This is a 76-residue, three-helix minibinder against an ImmA/IrrE family metallo-endopeptidase from Lactobacillaceae.

Target: MDDLMNFLCNYAFNHKIGYQLDPTKFTPNEPSFSNGTLRFVVINMNWKTKNEIPFQFAHEISHVLNGDVGINRFPVKPTLLKEEHAADKGAMKILLEYCDLNKIQISTAAQFMETFGIPNYPYDSVSEVINNFYGVKYDVDEEFLKN
Starting binder: MTEEEFKRLIDAFNDYIADLMEELGLSPEGVEETLDLADEYIAEKGLPPEVASYAQLIVDIMRDALKDGKLKPLDN

Backbone model:
């Protein structure tokens, strides 16, 4: 938790994104948000499920990086919005970068989603993000390991 | 209230804020005036309590961030 959150704070800082990790103003059920126009991210540190907080942070960072102007609220229910799916994929890439830097092995979509409290998402889509991130590293071994 | 209704009302608020930022600019003074007008929007629109509470949370946090020098406009 602390190492991942520090990574995300540094990630935001390095991309000129302001952030506030707010422990008091949110209820446990109110989603985090960003303002893409002002490049500012506000994270509910009082969120009821603590292991989901880093994904919310990465998701809101991704909104700003994607140029999603205005106020972006972390979705509490499934959505069909392209901007939200792009932010989810960007968040997963940021978390995979953390895993790579810290030598955390990611083997499956299910393991990745369990580790970071990622919302219920189609496993094929998560696998695609993982495979694209690690890409060349695994293509040769996949062919060899087929039954 | 459904998530779709909540989102629609927050999107309307967001659209209003975006229009104000375009009109009033992104200087500290422009953003402060935008947030003051956002307070009036929340007070006047008769929003459902959970929507009004969340919109007000956004405004309050952004106002504090503005005072602390944490806000930067989107560039490039």

The target belongs to a family of metal-dependent proteases. The binder sat against a patch built from neighboring strands and loops. Greasy residues, Phe26, Phe33, Phe40, Val42 and Ile71, formed much of it. Around them lay positively charged Lys25, Arg73 and Lys77, and polar Asn35 and Thr37.

Helix 1 of the binder ran past Arg73, Ile71 and Thr37. Helix 3 covered the greasy center with Leu57, Ile58 and Ile61, while Tyr54 reached Pro31. The C-terminal tail, residues 70 to 74, lay along Phe40, Leu38 and Arg39. Helix 2 contributed little beyond Val31, which rested on Leu38.

Everything below, structures and outcomes alike, comes from a prediction model, and no experiment has tested it. Each step changed the best design so far, called the parent.

## Step 1: Tyr54Glu

Tyr54, on helix 3, lay against the target's Glu30, Pro31 and Arg73, and its side chain hydrogen-bonded to the backbone of Pro31. The replacement put a negatively charged Glu there.

Predicted affinity fell, so the parent stayed as it was. No reliable position was predicted for Glu54. A likely reason is the loss of the aromatic ring that had rested on Pro31.

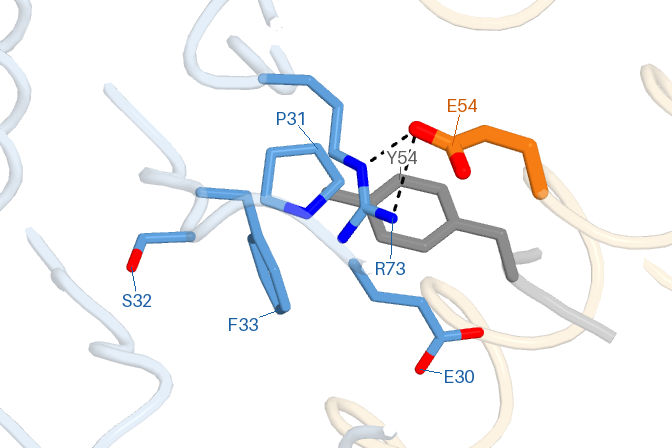
Tyr54Glu, with the old side chain in gray, the new one in orange, and the target's Glu30, Pro31, Ser32, Phe33 and Arg73 in blue. Only one of the repeated predictions is pictured each time, with dashes for its possible hydrogen bonds; the text counts only contacts that most of the models share.

## Step 2: Leu57Tyr, Asp64Trp and Leu74Phe

Three replacements came together. On helix 3, Leu57 packed against the target's Lys25 and Phe26, and Asp64 formed a salt bridge with Lys25. In the tail, Leu74 paired backbone to backbone with Thr37 and touched Arg39.

Predicted affinity fell, and the parent was kept. None of the three aromatic newcomers had a position that could be trusted. Trp64 carries no charge to answer Lys25, which may have contributed, but the three effects can't be separated.

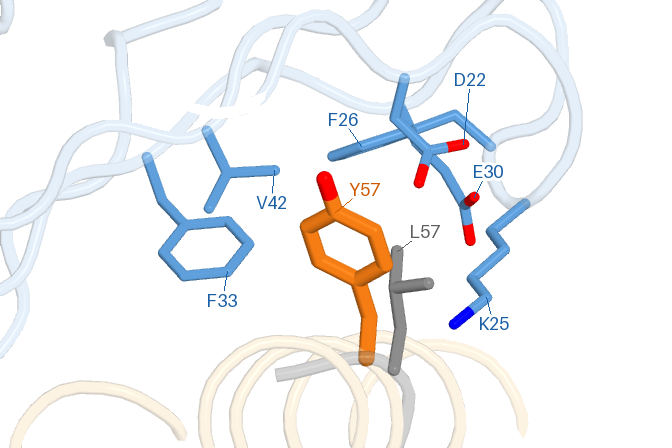
Leu57Tyr, laid onto the earlier design's pose, near the target's Asp22, Lys25, Phe26, Glu30, Phe33 and Val42.

## Step 3: Asp64Asn, Lys70Leu and Leu71Ser

Asp64 was replaced again, this time by neutral Asn of similar size. The other two replacements were in the tail, where Lys70 and Leu71 both packed against the target's Phe40.

This trio also lowered predicted affinity, and the parent carried on unchanged. The placement of all three new side chains was uncertain. One plausible factor is Ser71, which is smaller and more polar than Leu and offers less to a greasy Phe40.

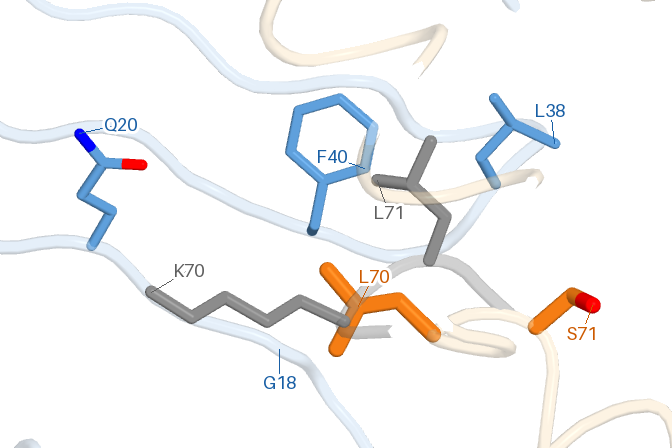
Lys70Leu and Leu71Ser, with the target's Gly18, Gln20, Leu38 and Phe40.

## Step 4: Phe6Trp, Ile58Met and Met62Leu

Phe6, on helix 1, packed on the target's Arg73. On helix 3, Ile58 packed on Phe33 and Ile71, while Met62 made only glancing contact with Asn35 and Leu38.

Predicted affinity rose by a large margin, and all three replacements entered the new parent. Trp6 kept the contact with Arg73, Met58 kept Phe33 and Ile71, and Leu62 now packed on Phe40. Two older contacts disappeared: Glu3's salt bridge with Arg73 and Asn14's touch on Gly70. The new greasy contact at Phe40 may have helped, though the trio can't be split.

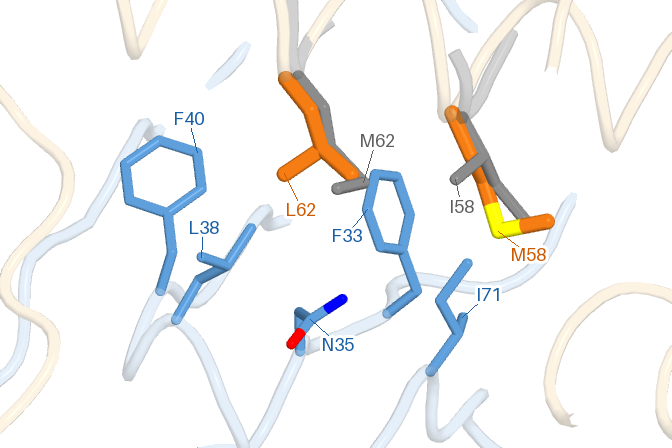
Ile58Met and Met62Leu, with the target's Phe33, Asn35, Leu38, Phe40 and Ile71.

## Step 5: Leu57Tyr and Ile61Val

Tyr was tried at position 57 again, now beside a trimmed neighbor. In the parent, Leu57 packed on the target's Lys25 and Phe26, and Ile61 touched Lys25, Phe26, Phe33 and Val42.

Predicted affinity fell, leaving the parent in place. The binder shifted on the target. Tyr57 packed on Phe26 and Phe33, but Val61 reached only Phe40. Glu3 regained its salt bridge with Arg73, while Met21 and Leu26 lost Thr37. Val is smaller than Ile, so it may have filled the greasy center less well.

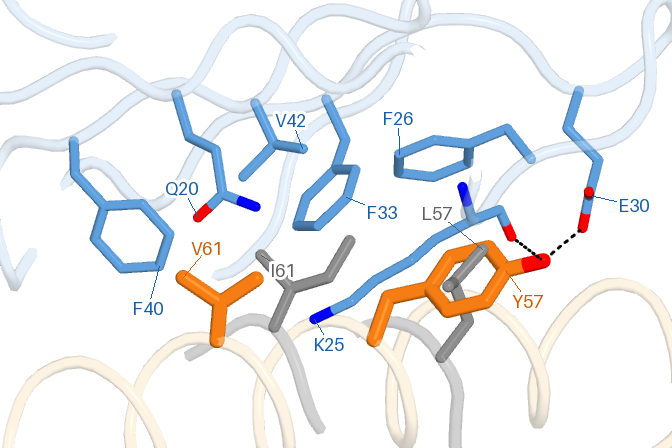
Leu57Tyr and Ile61Val, with the target's Gln20, Lys25, Phe26, Glu30, Phe33, Phe40 and Val42.

## Step 6: Glu3Trp and Asp64Val

Both replacements removed a negative charge. Glu3, near the start of helix 1, packed on the target's Lys77. Asp64 was by now only lightly in touch with Lys25.

Predicted affinity fell sharply, and neither change was kept. Neither new side chain could be placed with confidence. The likely problem is charge: this side of the target is rich in Lys and Arg, and the pair gave up two acidic residues facing it.

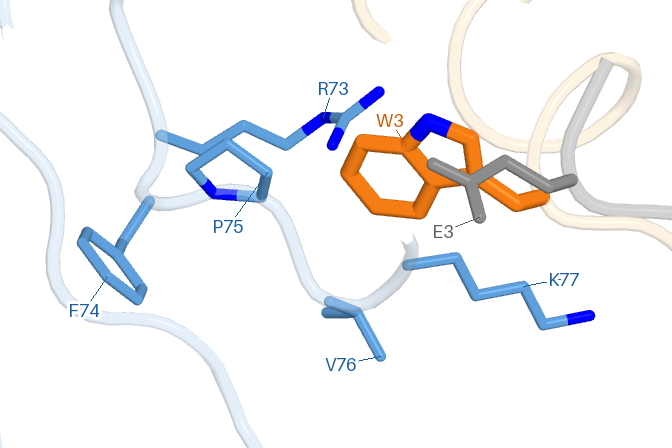
Glu3Trp, laid onto the earlier design's pose, near the target's Arg73, Phe74, Pro75, Val76 and Lys77.

## Step 7: Tyr54Leu and Ile61Tyr

Here an aromatic residue left one helix 3 position and another arrived a couple of turns along. Tyr54 packed on the target's Pro31 and Arg73 and hydrogen-bonded to the backbone of Pro31. Ile61 sat among Lys25, Phe26, Phe33 and Val42.

The result was a fall in predicted affinity, and the parent held. Tyr61 gained a hydrogen bond to Asp22 and contact with Gln20, but the binder shifted and Met21 lost both Thr37 and Leu38. Leu54 packed on Phe33 and Arg73. It has no polar group to replace the lost hydrogen bond at Pro31, which may be part of the cost.

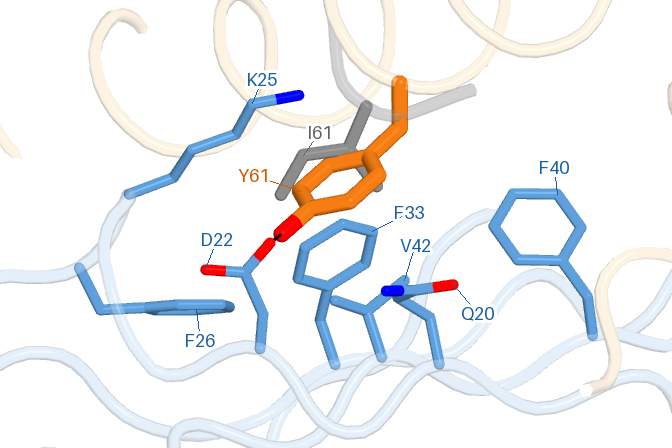
Ile61Tyr, with the target's Gln20, Asp22, Lys25, Phe26, Phe33, Phe40 and Val42.

## Step 8: Leu26Glu and Asp64Tyr

Leu26, in the loop after helix 1, packed on the target's Thr37. Asp64 still had only light contact with Lys25.

Predicted affinity fell by a large margin, so both replacements were dropped. Neither Glu26 nor Tyr64 settled into a dependable position. A charged side chain may be a poor substitute for the nonpolar contact Leu26 had made, but the loss of Asp64 could matter just as much.

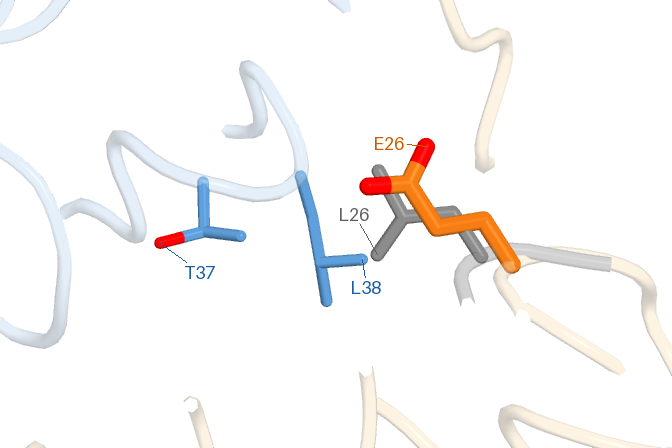
Leu26Glu, with the target's Thr37 and Leu38.

## Step 9: Trp6Gln and Lys72Ala

Trp6 packed on the target's Arg73. In the tail, Lys72 packed on Lys16 and Gly18 and paired backbone to backbone with Leu38.

Predicted affinity dropped steeply, and the parent was retained. Gln6 held no lasting contact with the target, and Ala72 only grazed Leu38 and Arg39. Both new side chains are smaller than the old ones, which probably explains much of the lost contact. How the damage divides between them is unknown.

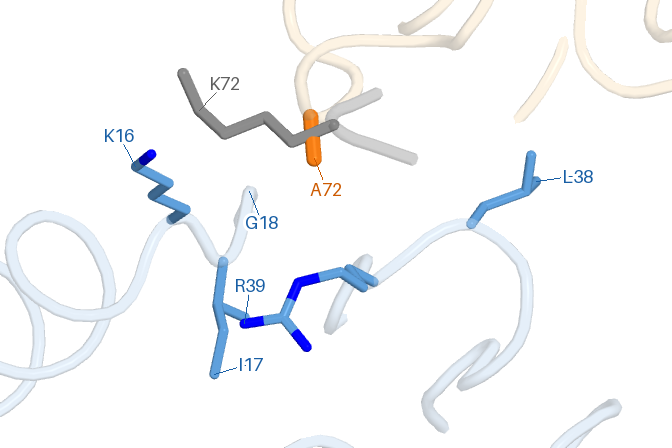
Lys72Ala, with the target's Lys16, Ile17, Gly18, Leu38 and Arg39.

## Step 10: Met21Glu

This single replacement was on helix 1, where Met21 packed on the target's Thr37 and Leu38.

Predicted affinity rose by a large margin, and Glu21 joined the parent. Its side chain hydrogen-bonded to Asn35 and Thr37 while still packing on Thr37. Elsewhere, Trp6 moved from Arg73 to Pro31, Ile17 met Ile71, and Tyr54 reached Phe26. Asn35 and Thr37 are polar, so a side chain that can hydrogen-bond likely suited them better than Met did.

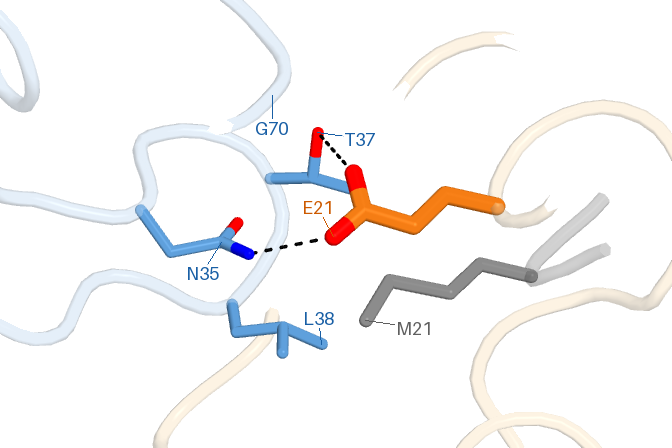
Met21Glu, with the target's Asn35, Thr37, Leu38 and Gly70.

## Step 11: Ser53Tyr

Ser53, on helix 3, was at the margin of the interface, with slight contact to the target's Glu30.

Predicted affinity fell, and Ser53 stayed in the parent. Yet Tyr53 packed on Glu30 and hydrogen-bonded to the backbone of Lys25. The only listed loss was Lys72's contact with Gly18. These contacts don't explain the decline.

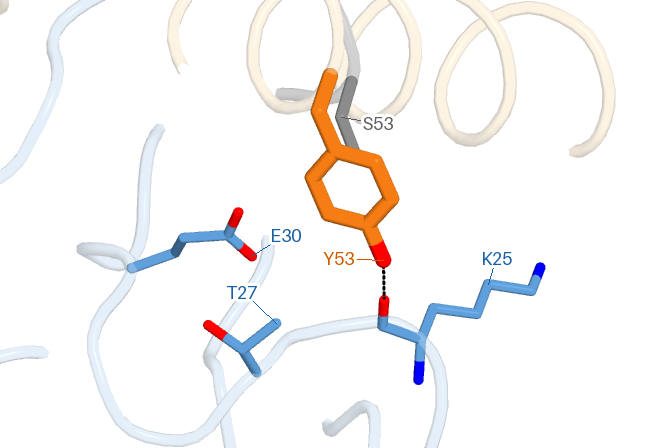
Ser53Tyr, with the target's Lys25, Thr27 and Glu30.

## Step 12: Glu21Asn and Leu62Met

Two positions changed in earlier steps were changed again. Glu21 hydrogen-bonded to the target's Asn35 and Thr37, and Leu62 packed on Phe33 and Ile71.

Predicted affinity fell far below the parent's, so Glu21 and Leu62 remained. Met62 touched Phe33, Asn35 and Phe40, but Asn21 had only faint contact with Thr37. Trp6 also lost Pro31. Asn is polar but shorter than Glu, which may be why the hydrogen bonds vanished.

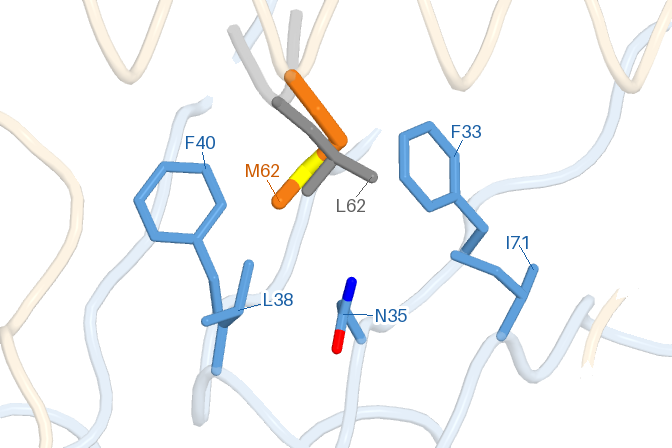
Leu62Met, with the target's Phe33, Asn35, Leu38, Phe40 and Ile71.

## Step 13: Lys72Tyr

Lys72 packed on the target's Lys16, Ile17 and Gly18, and its backbone paired with that of Leu38.

Predicted affinity was essentially level, and the parent kept Lys72. Tyr72 still packed on Lys16 and Ile17 and added Arg39, but the backbone pairing was gone, and Leu74 no longer touched Arg39. The gains and losses may simply have balanced.

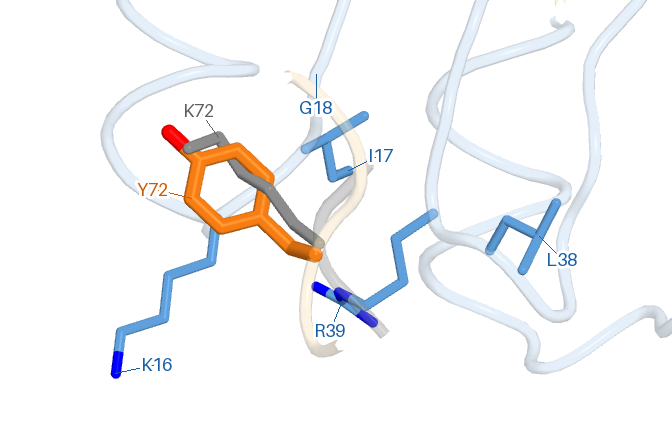
Lys72Tyr, with the target's Lys16, Ile17, Gly18, Leu38 and Arg39.

## Step 14: Glu21Asp and Leu57Glu

One replacement shortened an acid and the other introduced one. Glu21 hydrogen-bonded to the target's Asn35 and Thr37, and Leu57 packed on Lys25 and Phe26.

A large fall in predicted affinity followed, and the parent survived intact. Glu57 kept contact with Lys25 and Phe26, but Asp21 merely brushed Thr37. Ile61 and Leu62 both lost Phe33. Asp has the same charge as Glu but a shorter side chain, so reach probably matters at position 21. Glu57 may have added to the harm.

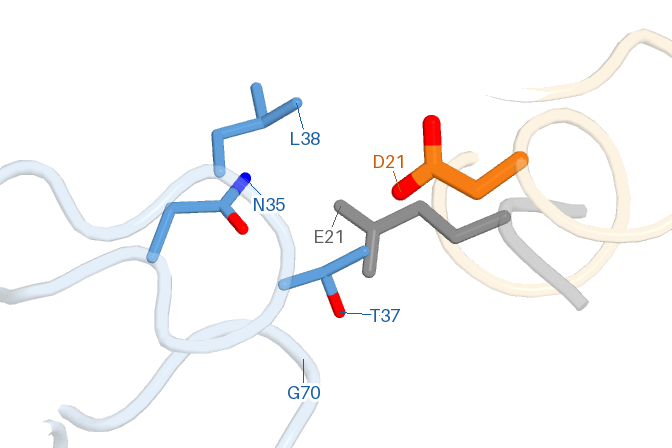
Glu21Asp, with the target's Asn35, Thr37, Leu38 and Gly70.

## Step 15: Lys7Asp and Lys70Arg

Lys7, on helix 1, lay against the target's Arg73, two positive charges side by side. Lys70, in the tail, packed on Phe40.

Predicted affinity rose clearly, and both replacements were carried into the new parent. Asp7 formed a salt bridge with Arg73. Arg70 stayed on Phe40 and added a hydrogen bond to Gln20. Swapping repulsion for attraction at Arg73 is a likely source of the gain, though Arg70 may share in it.

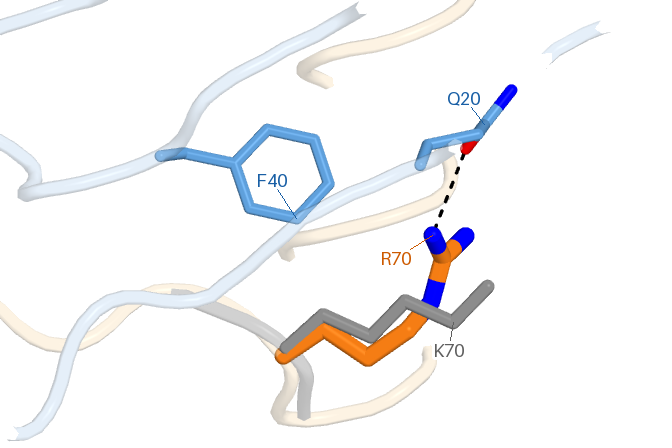
Lys70Arg, with the target's Gln20 and Phe40.

## Step 16: Leu74Gln

Leu74, near the end of the tail, packed on the target's Arg39.

Predicted affinity barely moved, and Leu74 was kept. Gln74 packed on Arg39 as well. With the same contact maintained, this position seems tolerant of a polar side chain of roughly similar size.

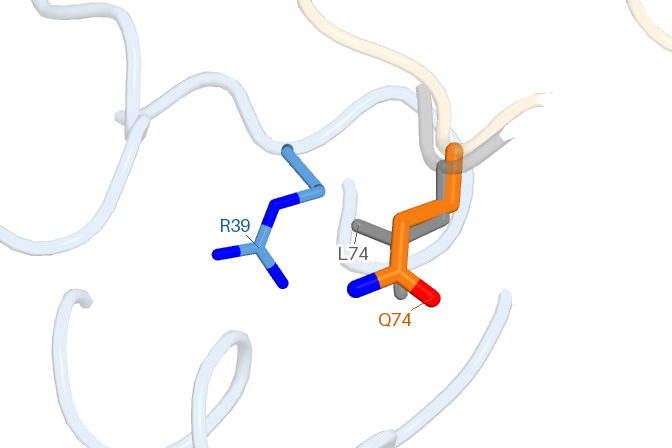
Leu74Gln, with the target's Arg39.

## Step 17: Leu57Met and Lys72Arg

Both replacements were conservative. Leu57 packed on the target's Lys25 and Phe26. Lys72 packed on Lys16 and Ile17, with its backbone paired to Leu38.

Predicted affinity was about unchanged, and the parent remained. Met57 and Arg72 reproduced the contacts of the residues they replaced, although Ile61 lost Phe26 and Leu62 lost Phe33. The similar character of each pair, nonpolar for nonpolar and positive for positive, fits the flat result.

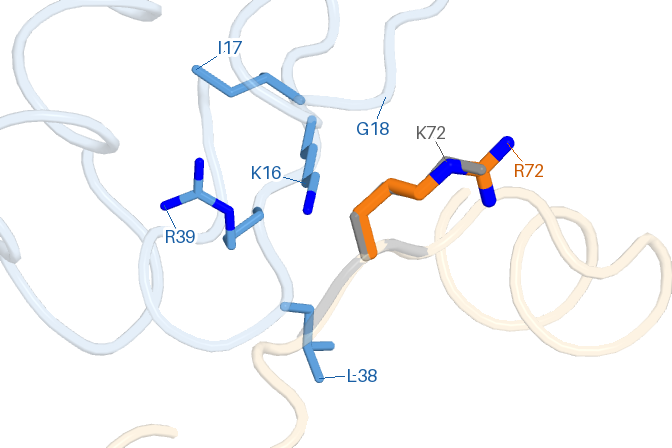
Lys72Arg, with the target's Lys16, Ile17, Gly18, Leu38 and Arg39.

## Step 18: Ile61Gln and Leu71Val

Ile61 packed on the target's Lys25, Phe26 and Val42. Leu71, in the tail, packed on Leu38 and Phe40.

Predicted affinity fell heavily, and the parent kept both original residues. Gln61 hydrogen-bonded to Asp22 and touched Phe33 and Val42, but lost Lys25 and Phe26. Val71 held its contacts, while Leu62 lost Phe33 and Arg70 lost Phe40. A polar Gln probably fits poorly in such greasy surroundings, even with a new hydrogen bond.

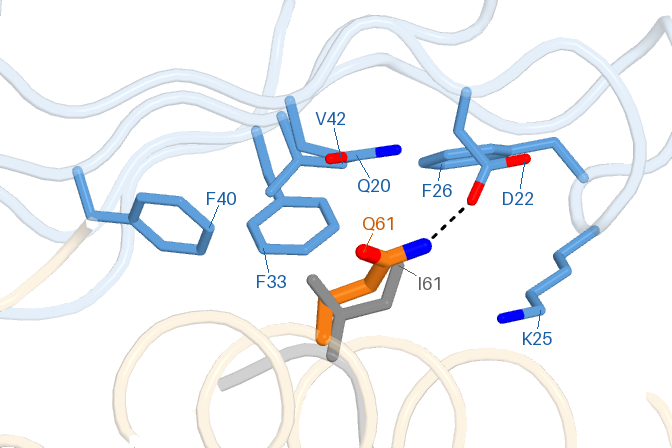
Ile61Gln, with the target's Gln20, Asp22, Lys25, Phe26, Phe33, Phe40 and Val42.

## Step 19: Leu26Trp

Leu26 packed on the target's Thr37 from the loop after helix 1.

Predicted affinity held steady, and Leu26 stayed. Trp26 also packed on Thr37, and Glu21 gained a hydrogen bond to the backbone of Gly70. The extra size apparently brought little additional benefit at this spot.

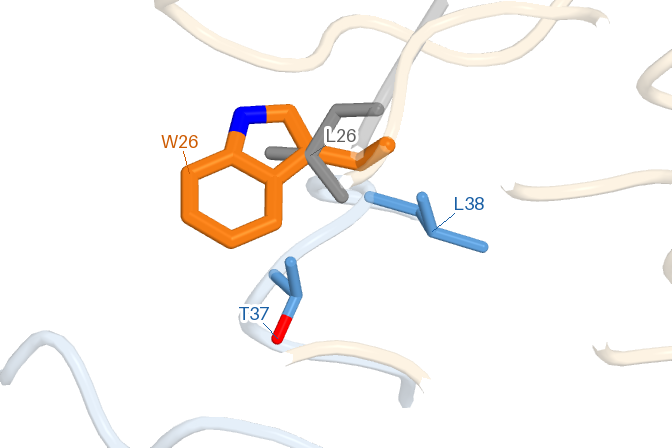
Leu26Trp, with the target's Thr37 and Leu38.

## What this target wants from a binder

The best design overall was the parent from step 15, with Trp6, Asp7, Glu21, Met58, Leu62 and Arg70. Its predicted affinity was far above the starting design's.

Final binder: MTEEEWDRLIDAFNDYIADLEEELGLSPEGVEETLDLADEYIAEKGLPPEVASYAQLMVDILRDALKDGRLKPLDN

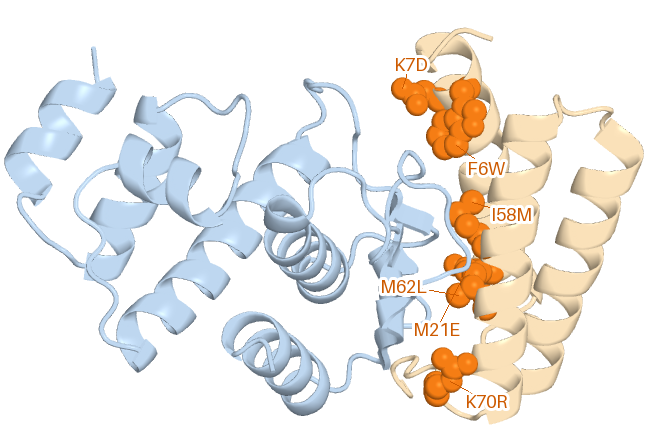
The whole final complex, with the target in pale blue, the binder in pale orange, and the side chains that differ from the start as orange spheres.

The predictions favor a greasy core on helix 3. Leu57, Met58, Ile61 and Leu62 cover Lys25, Phe26, Phe33, Val42 and Ile71. Met did as well as Leu at position 57, while Tyr and Glu appeared only in designs that lost ground. At 61, Val, Tyr and Gln all came with losses, so Ile is the safest choice, though each had a partner. Tyr54 is worth keeping for its ring and its hydrogen bond at Pro31.

On helix 1, the clearest lesson is Glu21, which was tested alone and reaches Asn35 and Thr37. The shorter Asn and Asp both lost that reach, in designs that fell sharply. Near Arg73 and Lys77, the predictions favor acidic residues such as Asp7 and Glu3, and advise against positive charge. Trp6 belongs to the best design, but its own share of the gain was never isolated.

In the tail, Arg70 and Leu71 cover Phe40, with Arg70 also meeting Gln20. Positions 72 and 74 look more forgiving: Tyr72 and Gln74 each changed little alone, although Ala72 was part of a steep loss. Leu26 can become Trp without penalty, but Glu there accompanied a large drop.

Two cautions remain. Every replacement of Asp64 coincided with a loss, always alongside other changes, so it is best left alone. And Tyr53 shows that added contacts don't guarantee a better prediction.